# Nanobody mutations against ribosomal protein uS19

Target, small ribosomal subunit protein uS19: MSLEIPPEWKNFKYRGKSIDELLNMPMDEFIKLLPSRQRRSLKRGFTDAQRHLLEKVRKYRREGKFNKTIKTHVRNLVILPELIGLKMAVYNGKEFVEFTVTPEMIGHYLGEYSITTKKVEHGEPGLKATRSSLFLAMKG

Starting nanobody, numbered sequentially: EVQLVESGGGLVQAGGSLRLSCAASGSISGILYMGWYRQAPGKQRVVVASISIRGSTYYSNSVKGRFTISRDNAKNTVYLQMNSLKPEDTAVYYCWLETVFPIVYWGQGTQVTVSS

Backbone model:
């Protein structure tokens, strides 16, 4: 029984490129599609922790273990097209937060999908948030 | 429908060579890896070699230096050049193709027998 590709994944485009185009292009070309911060980060190369995570991903795929959750503390890895479809559990400082990597996540950092569990801060007894006072202190 | 068609297996004497090939037919989206597994009698199927869509290769320790994987992207075809064959390389060799979605396709397998 063959699995079907989710329609939203099949039709997905990142900066006008299909998933097939993203996977087939050289890394140097893929990097050009990223925002400048992510592009510069990738041009410097992967850290040892990032490299080890990527090798673990490759091993899981080779062994057919892509349904198994990959646990990591790495939060600063730019999500590459090859990570799509994997189940990840990323540490947020308290617990591992599980998610499946979807095409929309390409170019974002891994940690963006492992939210920090913080309580909502209470404001003053007033009825509304005071965002405007903070905004007035900032130059546009 | 996607089919993987293997060829190139057979009987060879130790020290000899064989070249396996595997062509993928049909429309395939999201190709990430192609490669070869093998299954010896009474053993589990294990990875032999793989090549990514961007050209990165992997080899199991038992075949490093003797086997070479390559591919022809225009034909969606992967090759395994097997040199210096040993009796312990005797197995059914399976072509596989993995997509990023993830979907894995397997070939029917081709027998490689290495006689001493």

All structures and binding outcomes here are predicted from models of the complex rather than measured.

Trial 1. G30→K + L32→G + Y58→S. In the starting nanobody, our parent, CDR1's G30 backbone hydrogen-bonds to target D20 and L32 lies against target R61 and E82, while CDR2's Y58 meets target R62. The variant comes out behind in the prediction, with no reliable placement. Shrinking L32 and Y58 may remove useful contact surface.

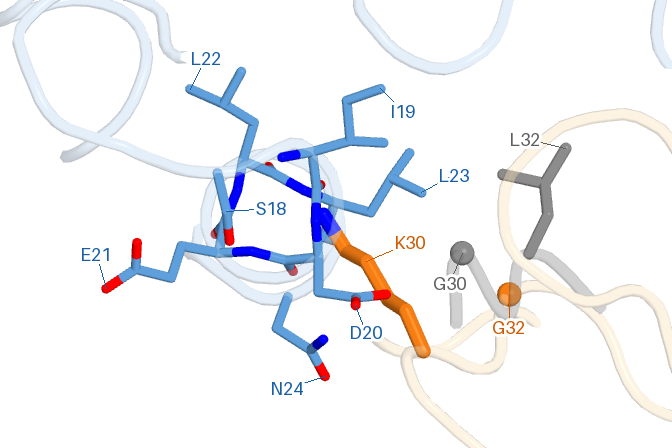
L32→G and G30→K on the parent's pose near target D20 and L23, with old side chains gray, new ones orange and target residues blue. Throughout, dashed lines are the polar contacts of just the one model drawn; the text follows the consensus of the predictions, so the two can differ.

Trial 2. G30→I + Y33→W + R54→I. Alongside G30's bond to target D20, Y33 touches target R61, and CDR2's R54 hydrogen-bonds to the backbone of target L22 and M25. The modelled interaction gets weaker and the pose uncertain. Isoleucine cannot make arginine's side-chain bonds, one possible cause.

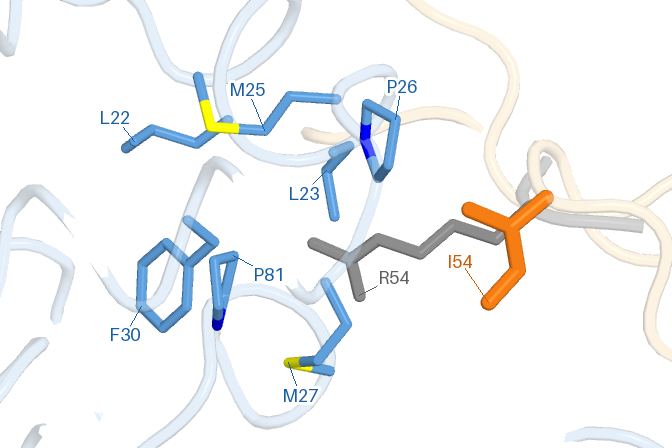
R54→I on the parent's pose, near target L22 and M25.

Trial 3. I53→T + F101→P + I103→T. I53 in CDR2 contacts target L23 and N24; in CDR3, F101 meets target I5, W9 and I19, and I103 meets target L3. This combination scores far above the parent and replaces it. T53 hydrogen-bonds to the target's L23 backbone while still touching N24. P101 rests on target W9, T103 only grazes target S2 and L3, and neighbouring P102 gains target G85. The added bond and a proline-stiffened loop may both help, but credit cannot be divided.

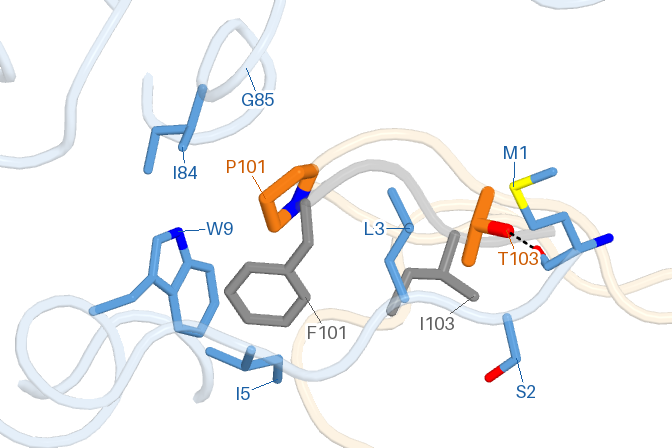
F101→P and I103→T beside target L3, I5, W9 and G85.

Trial 4. S29→R + L32→E + R54→V. In the new parent, S29 touches target I5 and hydrogen-bonds to target D20, and L32 meets target R61 and E82. R54 supplements its bonds with target M27 contact and a salt bridge to E82. Predicted binding is greatly impaired, leaving no dependable pose. Placing glutamate near acidic E82 while removing arginine could be costly.

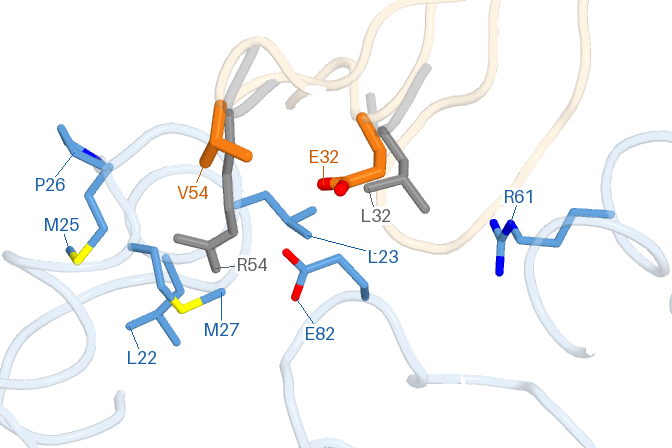
R54→V and L32→E on the parent's pose, near target M25, R61 and E82.

Trial 5. R54→A + S56→T + T103→I. R54 bonds to target L22, M25 and E82, whereas CDR2's S56 has no consistent partner and T103 skims target S2 and L3. The variant scores far below the parent and finds no convincing position. R54 has the most contacts to lose, making it the likeliest cause.

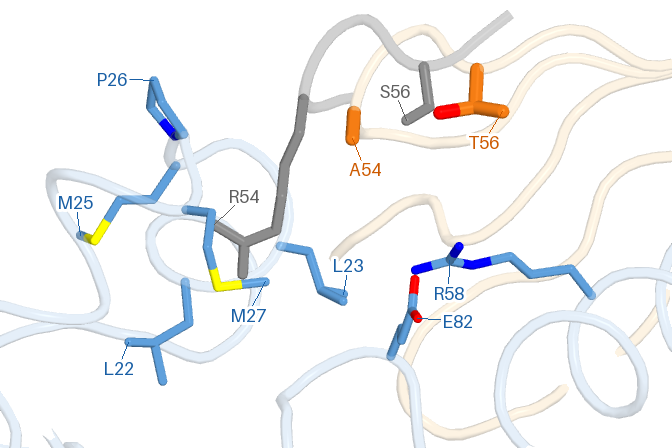
R54→A and S56→T with target L22, M25, R58 and E82.

Trial 6. T53→I + T99→I + V104→I. T53 bonds to the target's L23 backbone; in CDR3, T99's backbone bonds to target R61 and V104 touches target F66. The modelled interaction becomes much weaker, its geometry unresolved. Losing both threonine hydroxyls may matter, as may the added bulk.

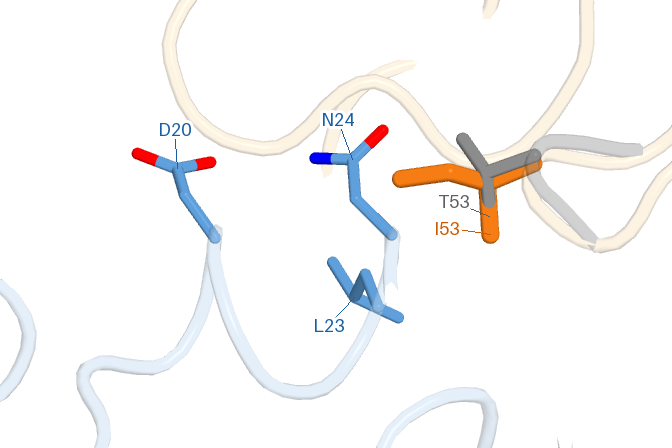
T53→I on the parent's pose, near target L23 and N24.

Trial 7. G30→A. This glycine reaches target D20 through its backbone. The prediction is about level, and the parent stays. A30 keeps the hydrogen bond, although binder L32 loses target R61. There seems to be room for a methyl group, but no benefit.

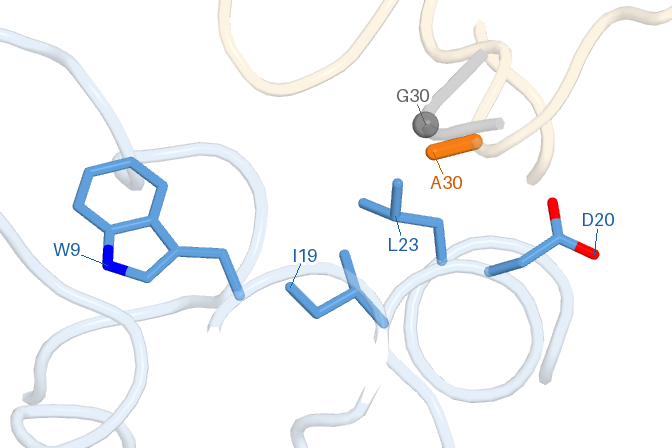
G30→A beside target I19, D20 and L23.

Trial 8. R54→I + E98→Q + P102→I. R54 bonds to target L22, M25 and E82. In CDR3, E98 touches target R61 and F66, forming a salt bridge with R61, while P102 meets target F66 and G85. The variant falls far behind in the prediction, without a trustworthy pose. Losing R54's bonds or proline's rigidity could contribute; the mutations cannot be separated here.

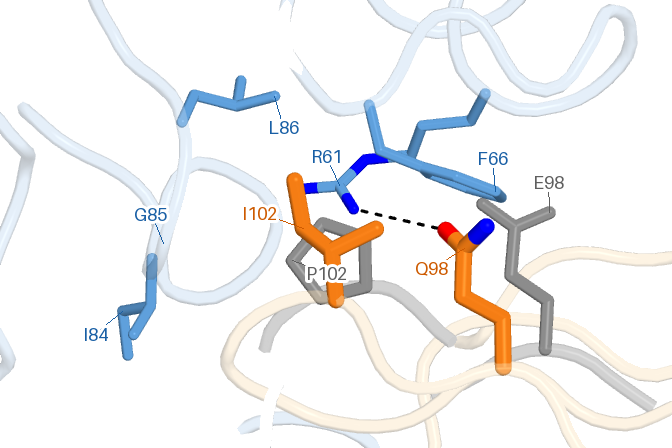
P102→I and E98→Q near target R61, F66 and G85.

Trial 9. S56→W. The serine makes no lasting contact with the target. Tryptophan is predicted to impair binding. It reaches target R58, but binder T53 loses target N24. The large ring may displace CDR2, so a new contact need not be a net gain.

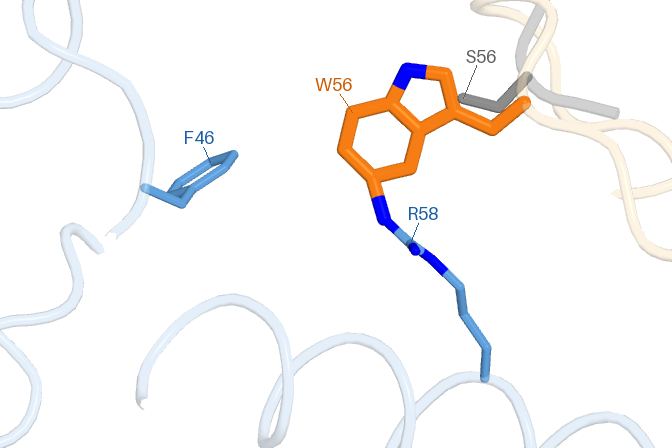
S56→W near target F46 and R58.

Trial 10. T99→V. T99 hydrogen-bonds to target R61 through its backbone. The variant scores far below the parent. V99 has no stable contact, and although binder Y33 and W96 gain target R61 and R62, binder G30, T53 and V100 lose target D20, N24 and E82 respectively. Valine has nearly threonine's shape, so the missing hydroxyl may have supported the loop's conformation.

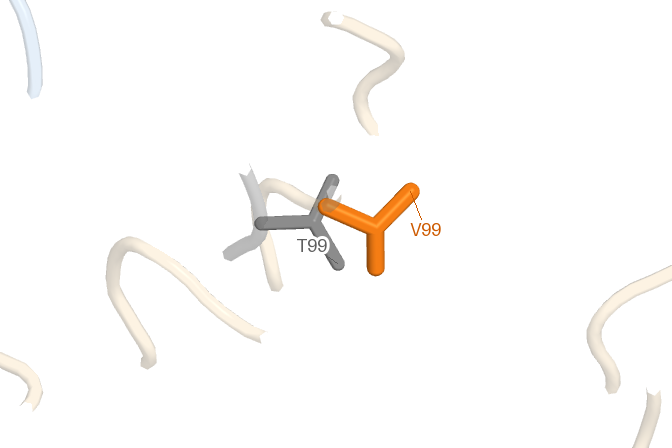
T99→V, with no target residue close enough to draw.

Trial 11. P101→K. The proline sits against target W9. With lysine, the modelled interaction is far weaker and no pose is well supported. A flexible, charged side chain probably suits this hydrophobic patch less than a compact ring.

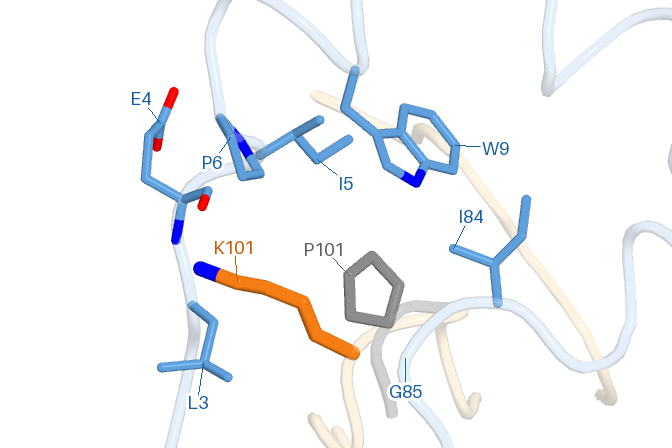
P101→K on the parent's pose, near target I5, W9 and I84.

Trial 12. T53→S + S56→W + E98→S. T53 contacts target L23 and N24, S56 has no regular partner, and E98 engages target R61 and F66. Together these are predicted to impair binding severely. S53 keeps the L23 bond, but W56 only brushes target M27 and R58, and S98 hardly reaches R61 or F66. Serine may be too short at 98, and W56 was already unfavorable alone.

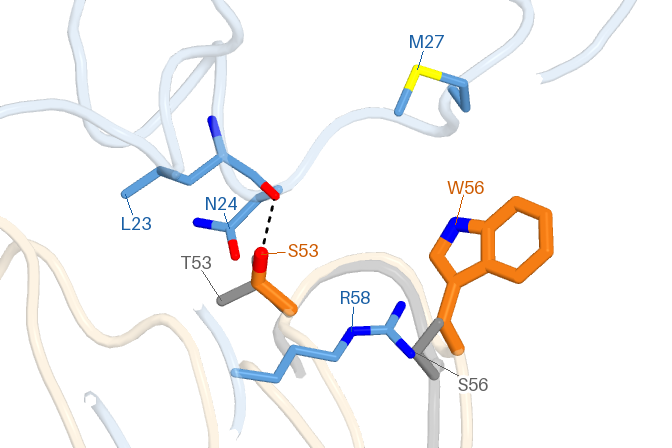
T53→S and S56→W with target L23, N24, M27 and R58.

Trial 13. Y58→I. The tyrosine lies against target R62. Isoleucine comes out far behind in the prediction, and the placement becomes doubtful. An aromatic face can stack against arginine, which may explain why a branched aliphatic group substitutes poorly.

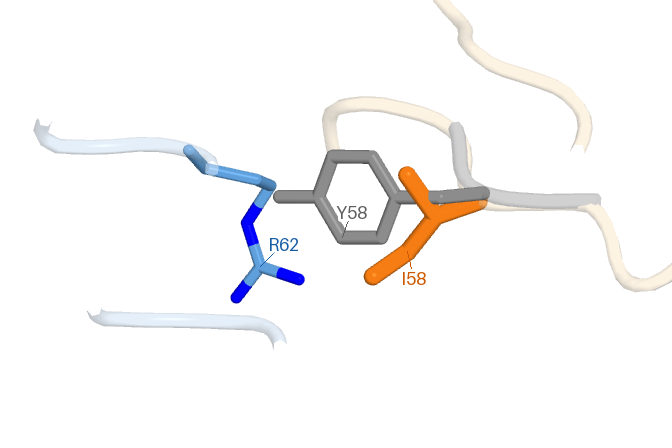
Y58→I on the parent's pose, beside target R62.

Trial 14. T53→Q. Threonine bonds to the target's L23 backbone and touches N24. Glutamine scores far below it, with no settled pose. Polarity alone seems insufficient: glutamine may be too long to bond where threonine and serine do.

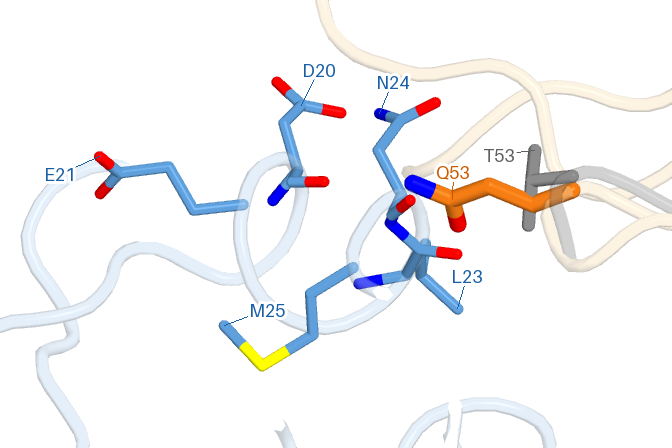
T53→Q on the parent's pose, near target L23 and N24.

Trial 15. E98→Q. Glutamate forms a salt bridge with target R61 and lies against R61 and F66. The modelled interaction gets stronger, and the mutation is kept. Q98 preserves the packing and hydrogen-bonds to both R61's side chain and its backbone. An amide can donate as well as accept hydrogen bonds, which may outweigh the lost charge. Trial 8's decline therefore probably involved its other mutations.

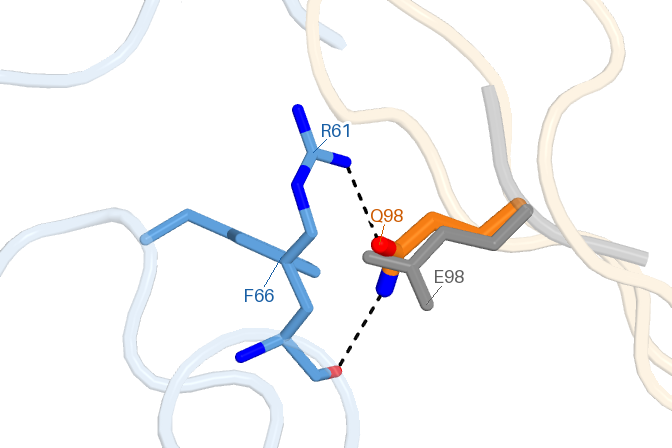
E98→Q beside target R61 and F66.

The best design carries I53→T + E98→Q + F101→P + I103→T. It scores far above the start, with moderate confidence in its predicted interface.

Final nanobody: EVQLVESGGGLVQAGGSLRLSCAASGSISGILYMGWYRQAPGKQRVVVASISTRGSTYYSNSVKGRFTISRDNAKNTVYLQMNSLKPEDTAVYYCWLQTVPPTVYWGQGTQVTVSS

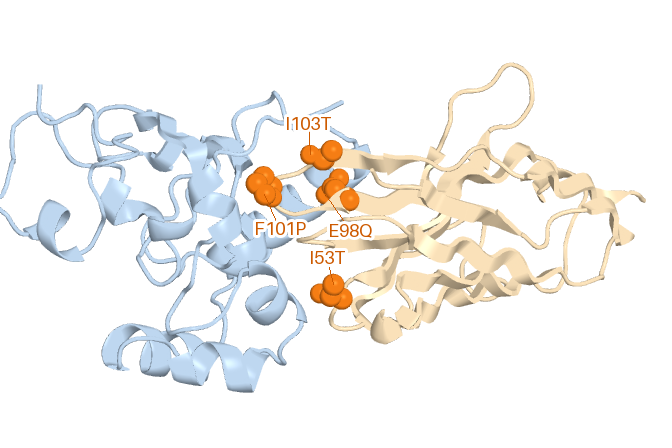
The final complex, with target pale blue, binder pale orange and mutated side chains as orange spheres.

Around target R61, R62 and F66, the predictions favor a binder with an amide at 98, threonine at 99 and an aromatic ring at 58. Along target L22 to M25, they favor a short hydroxyl side chain at binder 53 and arginine at 54, although R54 was only ever replaced alongside other residues. Binder V100, P101 and P102 supply compact nonpolar contacts to the target patch that includes L3, I5, W9, L23 and I84. Binder 30, bonded through its backbone to target D20, tolerates glycine or alanine. The predictions argue against tryptophan at binder 56, a long side chain at 53, lysine at 101, and aliphatic replacements for Y58 or T99.